Side-chain replacements in a nanobody directed at a DUF370 domain-containing protein

The target, a DUF370 domain-containing protein from Bacillales: MFLHLGEDIVLQTKEIVAIIDSNLAEESEILKEFIDVNNKKNNIVHISDGTVKSIVVTENKVYFSPLTAVTLKRRSQYIYELEMVSE

The starting nanobody: EVQLVESGGGLVQPGGSLRLSCAASGYTISNQVVGWYRQAPGKGREFVAAIFPRGITAYADSVKGRFTISRDNSKNTVYLQMNSLRAEDTAVYYCAAERLSPRPRLYWGQGTQVTVSS

Co-folded model of the target and the binder:
């Protein structure tokens, strides 16, 4: 099952650890430290030059997506639900 | 109610090791972000380490390679293994857990003292 994060970036949903609203991430002390550490490791992928609306944490990298966390969570659930609807 | 209880602090010589524990009650921490912070007397609170679900970790530069954060979900407990301790590691160590959704909510323990001294 795949999730588009915007532009040409596509992940398998099993790779995704967390999908976080960027505004909520700015309010979180622990997440800010985590992001800073990953930035120092060059582990952050900026999907577009525009406004970052969500942060997607995977086992390997952190993605800054122009799509909202709500949109990404719905796409993930929608894709999953379509695959399960047959029963 | 969420409660976080740190333990395992104490007095240790430079170069020694300690393992801190953070036991959670009133909440399951397996899908939470948990971190360790420390505060030395007269200084601000400093980030030490964090662990995400599925064992993704981050460390402050000052402790990388010496400290290891881990999680035991069956015991609802997070650990901080501290090796090669130095005098500058002397601080009160705090466990913090953060519920990410629907909004960040941060829960703090009361802290455990670590003293590194000859």
């Amino acid at each position: 099952m795949f999730l588009h994060l915007g532009e040409d970036i596509v992940l398998q949903t099993k790779e995704i650890v967390a999908i976080i609203d960027s505004n909520l991430a700015e309010e979180s002390e622990i997440l800010k430290e985590f992001i800073d550490v990953n930035n120092k490791k060059n582990n952050i992928v900026h999907i577009s030059d525009g406004t970052v609306k969500s942060i997607v944490v995977t086992e390997n990298k952190v993605y800054f997506s122009p799509l909202t966390a709500v949109t990404l969570k719905r796409r993930s659930q929608y894709i999953y639900e379509l695959e399960m609807v047959s029963e | 109610e969420v409660q976080l209880v740190e333990s395992g602090g104490g007095l240790v010589q430079p170069g020694g090791s300690l393992r801190l524990s953070c036991a959670a009650s009133g909440y399951t921490i397996s899908n939470q972000v948990v971190g360790w912070y420390r505060q030395a007397p007269g200084k601000g609170r400093e980030f030490v380490a964090a662990i995400f679900p599925r064992g993704i970790t981050a460390y402050a530069d000052s402790v990388k390679g010496r400290f290891t954060i881990s999680r035991d979900n069956s015991k609802n407990t997070v650990y901080l293994q501290m090796n090669s301790l130095r005098a500058e590691d002397t601080a009160v160590y705090y466990c913090a857990a953060e519920r990410l959704s629907p909004r960040p909510r941060l829960y703090w323990g009361q802290g455990t003292q670590v003293t590194v001294s000859s």

Numbering is sequential along each chain and follows no antibody scheme. The site is largely helical: target residues Leu24, Ile30, Leu31, Phe34 and Val37 offer hydrophobic surface, bordered by glutamates and lysines. Beside them lie strand residues Val17 and Val57 and loop residues Ser28 and Glu59. The binder's CDR2 faces Val17 and Phe34, its CDR3 runs along target residues 24 to 31, and CDR1 and the framework also meet the helical surface.

However plausible, the structures and binding effects described here are all computed, and none is measured. Each trial alters the incumbent, the best design so far. Replaced residues always belong to the binder, and the residues they touch to the target.

1. R54F/L106T alters both ends of the interface. Arg54 in CDR2 hydrogen-bonds to the backbone of target Lys14 and Ile16, rests on Val17 and forms a salt bridge with Glu59; Leu106 in CDR3 lies against Glu29 and Ile30. The pair is predicted to be highly unfavorable for binding. No reliable complex emerges. Phenylalanine cannot reproduce arginine's polar interactions and threonine offers less nonpolar surface than leucine, so either could be responsible.

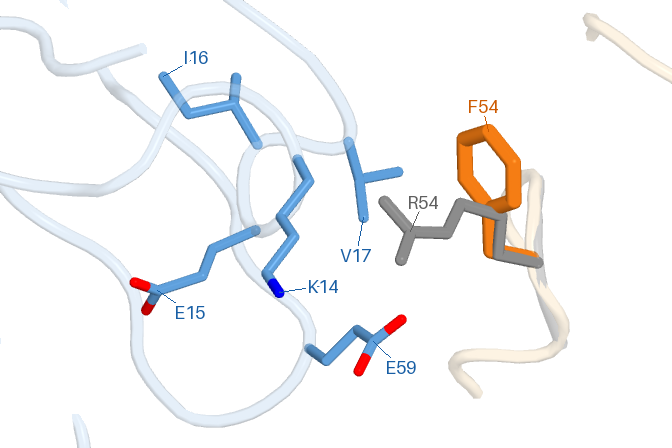
R54F overlaid on the earlier pose near target Lys14, Ile16, Val17 and Glu59, with the old side chain gray, the new one orange and target residues blue. These views use one predicted model apiece and draw its polar contacts as dashes; the text follows the consensus of the predictions, so the two can differ.

2. G35Y/S101Q changes Gly35 in CDR1, which grazes target Ile30, and Ser101 in CDR3, which has no lasting contact. Given these replacements, the variant is expected to fall far short of the incumbent. Its position on the target is uncertain. A tyrosine ring may not fit where glycine lies so near the helix.

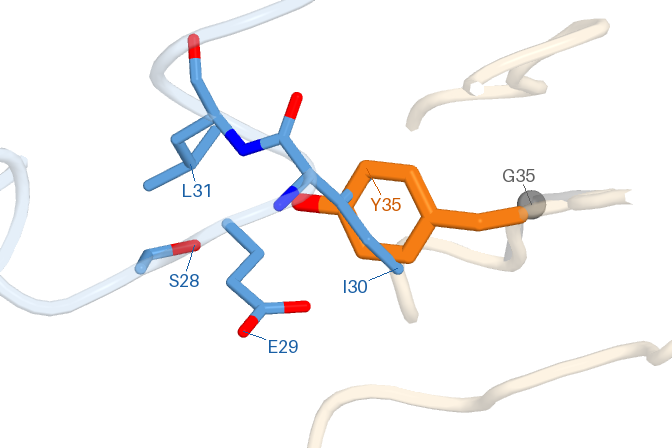
G35Y overlaid on the earlier pose, with target Ser28, Glu29, Ile30 and Leu31.

3. G35L/P53L revisits Gly35, beside target Ile30, and changes Pro53 in CDR2, which just reaches Val17. Predicted binding after these replacements is much weaker, and no dependable pose is found. Both large residues tried at position 35 accompany this result, which suggests crowding, although removing the proline could also reshape CDR2.

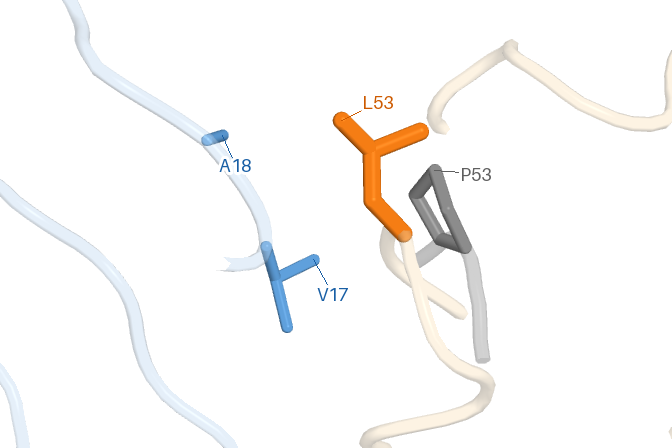
P53L overlaid on the earlier pose, with target Val17 and Ala18.

4. I56A/A58Y redistributes bulk in CDR2, where Ile56 contacts target Val17, Phe34 and Glu59, and Ala58 sits against Phe34 and Val37. The variant's computed affinity is greatly decreased relative to the incumbent. It cannot be placed with confidence. Alanine may leave a gap on one side of Phe34, while tyrosine may overfill the other.

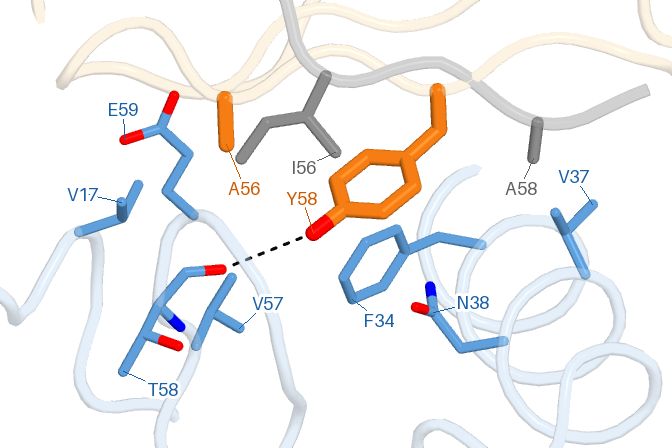
I56A/A58Y with target Val17, Phe34, Val37 and Glu59.

5. V34M/P104V changes Val34 in CDR1, which brushes target Ile30, and Pro104 in CDR3, which rests on Leu24, Glu27 and Ser28. The pair is predicted to be favorable for binding, and the variant becomes the incumbent. Met34 and Val104 keep their predecessors' partners, so the contacts do not explain the gain. Better internal packing or a less constrained CDR3 might.

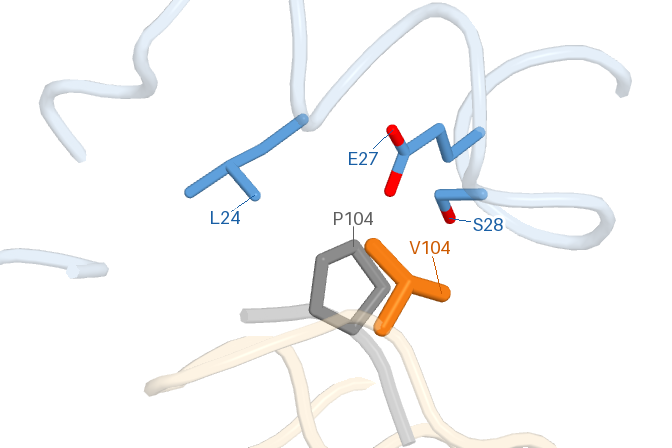
P104V with target Leu24, Glu27 and Ser28.

6. Q32M/L100F changes Gln32 in CDR1, which has no steady partner, and Leu100 in CDR3, which in the new incumbent only skims target Leu24 and Ser28. The variant is expected to roughly equal the incumbent, which is retained. Met32 remains unengaged and Phe100 settles against Ser28 and Leu31, while binder Pro53 loses its packing on Val17. The gain and loss may cancel.

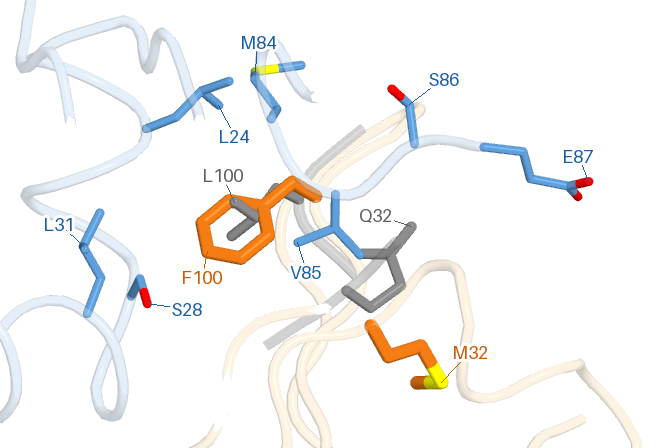
Q32M/L100F with target Leu24, Ser28, Leu31 and Met84 to Glu87.

7. F52Y/L100G adds a hydroxyl to Phe52 in CDR2, which lies among target Leu31, Phe34 and Val57, and removes the side chain of Leu100, lightly touching Leu24 and Ser28. Binding after this change is modelled as far weaker. No convincing pose results. Burying a hydroxyl among nonpolar residues is probably costly, and glycine may loosen CDR3.

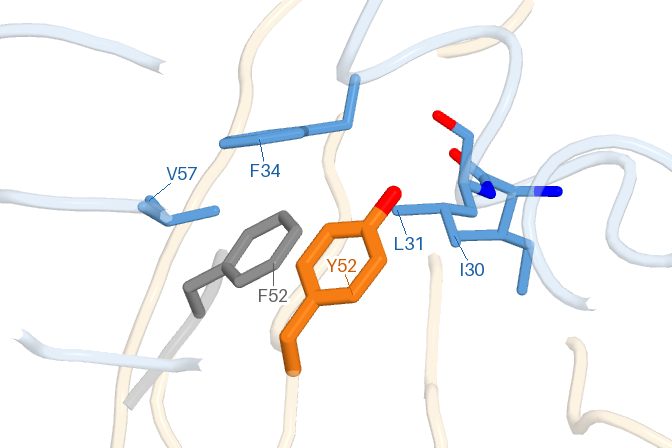
F52Y with target Ile30, Leu31, Phe34 and Val57.

8. V104I/L106V lengthens Val104, set against target Leu24, Glu27 and Ser28, and shortens Leu106, set against Glu29 and Ile30. Predicted affinity is sharply decreased relative to the incumbent. Ile104 keeps the same partners, but Val106 makes no persistent contact. Lost reach at position 106 is the likelier cause, consistent with the threonine variant of trial 1, although neither isolates it.

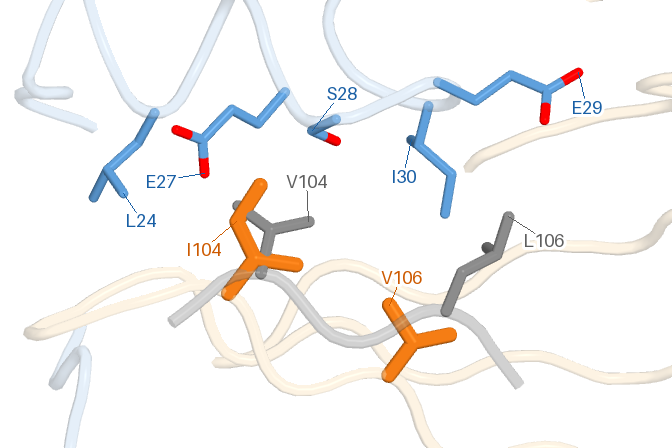
V104I/L106V with target Leu24 and Glu27 to Ile30.

9. R54V/P102A changes Arg54, still engaged with the backbone of target Lys14 and Ile16 and with Val17 and Glu59, and Pro102 in CDR3, which grazes Leu24. The pair is computed to be strongly unfavorable for binding. Val54 keeps only the Val17 contact, and Ala102 stays marginal. Binder Leu100 gains packing on Leu31, while Pro53 loses it on Val17. The missing polar interactions at position 54 probably account for much of the decline.

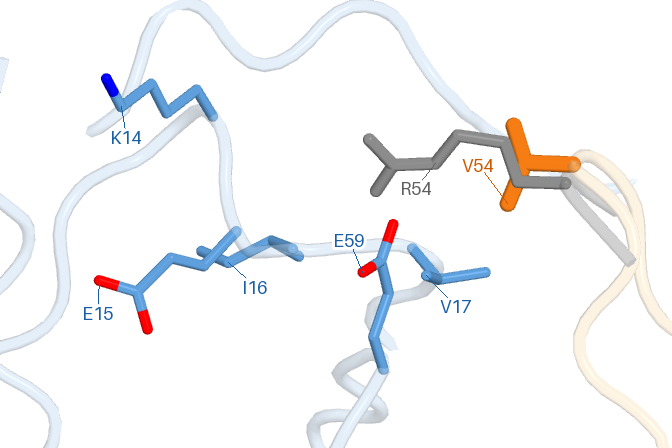
R54V with target Lys14, Ile16, Val17 and Glu59.

10. F52L/L100I changes Phe52, in contact with target Leu31, Phe34 and Val57, and Leu100, at the fringe of Leu24 and Ser28. Given these replacements, the variant is expected to surpass the incumbent by a wide margin, and it takes its place. Leu52 keeps Leu31 and Phe34 but gives up Val57, and Ile100 lies firmly on Leu24 and Leu31. Binder Val33 also gains Leu31, while Leu106 loses Ile30. The pair seems to let three aliphatic side chains close around target Leu31; neither replacement can be credited alone.

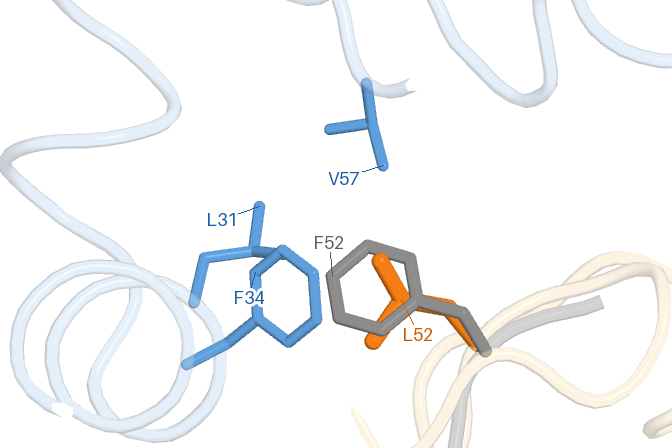
F52L with target Leu31, Phe34 and Val57.

11. A96F/A97H enlarges two alanines at the base of CDR3, each in slight contact with target Ile30. Predicted binding after these replacements is much weaker. Phe96 does press on Ile30, but His97 finds no steady partner; binder Leu52 loses Leu31, and Leu106 loses Glu29. The added bulk probably displaces the surrounding interface.

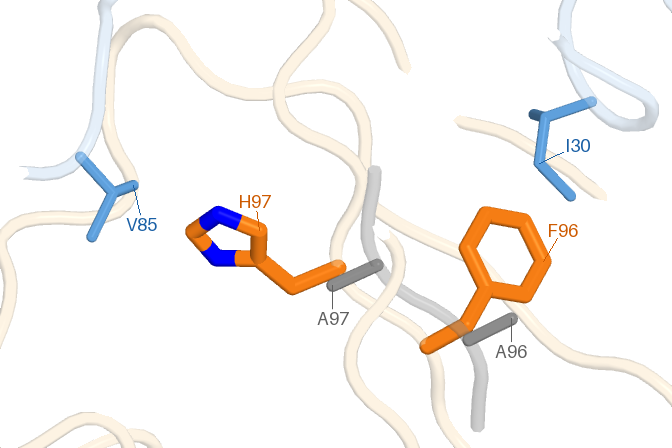
A96F/A97H with target Ile30 and Val85.

12. I56T/L106I changes Ile56, against target Val17, Phe34 and Glu59, and Leu106, now against Glu29 alone. The variant's modelled affinity is decreased relative to the incumbent. Thr56 keeps Phe34 and hydrogen-bonds to Glu59 but leaves Val17, and binder Arg54 loses its bond to the Lys14 backbone. Ile106 reaches both Glu29 and Ile30. The new contacts apparently do not repay the weaker hold around Val17.

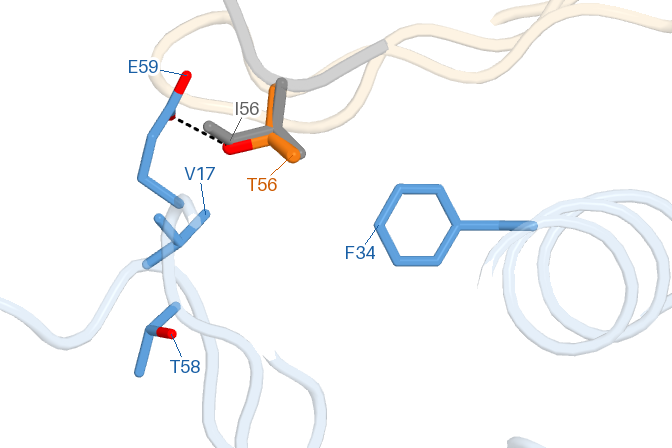
I56T with target Val17, Phe34, Thr58 and Glu59.

13. V33F/R54K changes Val33 in CDR1, lying on target Ile30 and Leu31, and Arg54, which in this incumbent bonds to the Lys14 and Ile16 backbone and touches Val17, without the Glu59 salt bridge. The pair is predicted to be about neutral for binding, and the incumbent stands. Lys54 preserves all these contacts, suggesting that a long cationic donor suffices. Phe33 adds Ala18 and Ile20, but perhaps at its neighbors' expense: binder Tyr37 loses Ile30, Leu52 loses Leu31 and Ile56 loses Val17.

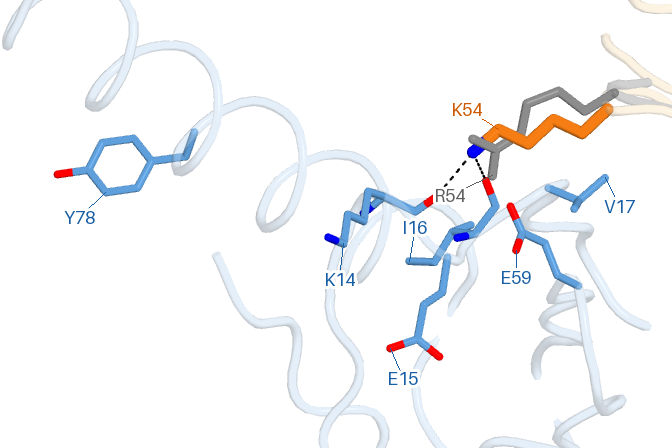
R54K with target Lys14, Ile16, Val17 and Glu59.

14. I56L/Y59H changes Ile56, touching target Val17, Phe34 and Glu59, and Tyr59 in CDR2, which brushes Val37. The variant is expected to roughly match the incumbent in binding, and is not carried forward. Both new residues keep the old partners, so leucine appears to supply the hydrophobic bulk that alanine and threonine lack. In the binder's framework, Asp61 gains a salt bridge with target Lys40 and Lys64 no longer lies near the like-charged Lys41, without evident net benefit.

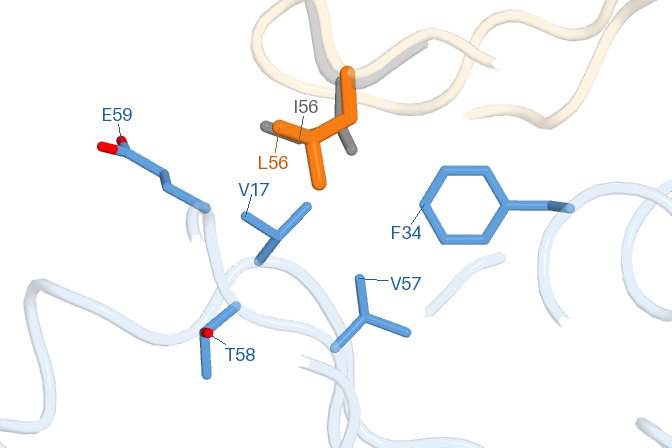
I56L with target Val17, Phe34, Val57 and Glu59.

15. L52V/R54E shortens Leu52, which lies on target Leu31 and Phe34, and reverses the charge of Arg54, the partner of Val17 and the Lys14 and Ile16 backbone. Computed binding after these replacements is far weaker, with no trustworthy pose. Glutamate cannot donate hydrogen bonds to backbone carbonyls and may be repelled by target Glu59, while valine may be too short for its patch.

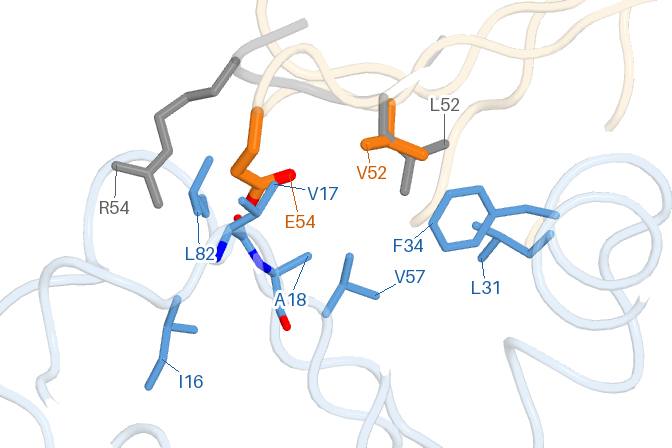
L52V/R54E overlaid on the earlier pose, with target Ile16, Val17, Leu31 and Phe34.

16. V33K/R54N changes Val33, on target Ile30 and Leu31, and Arg54, with its backbone bonds and Val17 contact. Predicted affinity is greatly decreased relative to the incumbent. The variant takes up no well-defined position. Lysine would bring a charge onto a hydrophobic patch, and asparagine, although a donor, is neutral and probably too short.

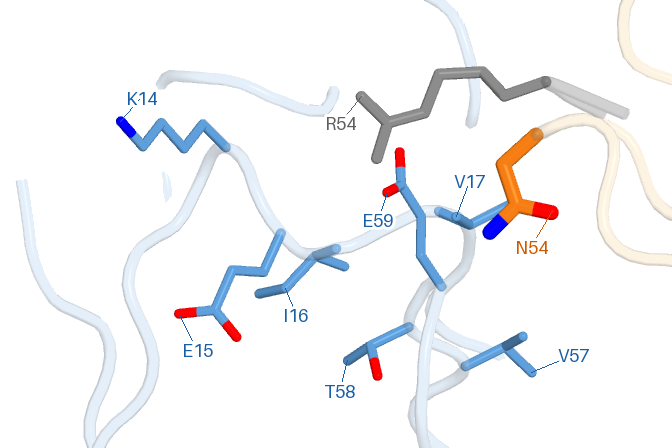
R54N overlaid on the earlier pose, with target Lys14, Ile16, Val17 and Glu59.

The best design overall is that of trial 10, carrying V34M/F52L/L100I/P104V. It is predicted to bind far better than the starting nanobody, and its interface is modelled with confidence.

Its sequence: EVQLVESGGGLVQPGGSLRLSCAASGYTISNQVMGWYRQAPGKGREFVAAILPRGITAYADSVKGRFTISRDNSKNTVYLQMNSLRAEDTAVYYCAAERISPRVRLYWGQGTQVTVSS

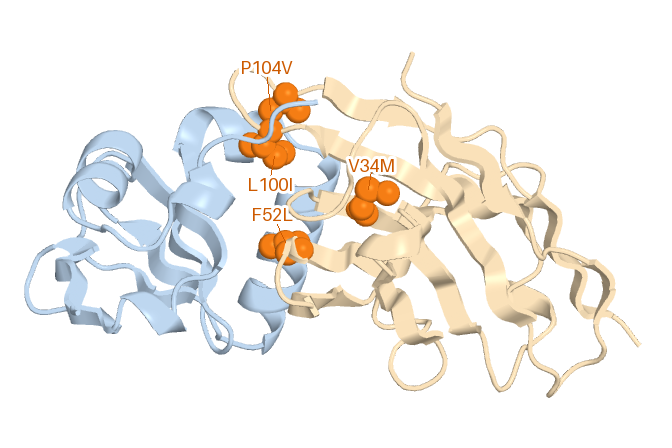
The final complex, with the target pale blue, the binder pale orange and the side chains that differ from the start as orange spheres.

Because every trial pairs two replacements, preferences at single positions remain inferences. The predictions favor medium-sized aliphatic side chains over the target's hydrophobic surface: binder Val33, Leu52 and Ile100 around Leu31, isoleucine or leucine at position 56 across Val17 and Phe34, and Val104 and Leu106 along the stretch from Leu24 to Glu29. Phenylalanine at 33 or 100 appears tolerated, without net gain.

At the polar edge they favor arginine or lysine at position 54, reaching the backbone of target Lys14 and Ile16. Binder Glu98, which hydrogen-bonds to Ser28 and the backbone of Glu29 and Ile30, and framework Tyr37 and Phe47, on Ile30 and Glu33, also support the modelled interface but are untested.

The predictions disfavor neutral or acidic residues at 54, shorter side chains at 56 and 106, polar groups at 33 and 52, and added bulk at Gly35, Ala58, Ala96 and Ala97, where the binder appears to need small residues to sit close to the target.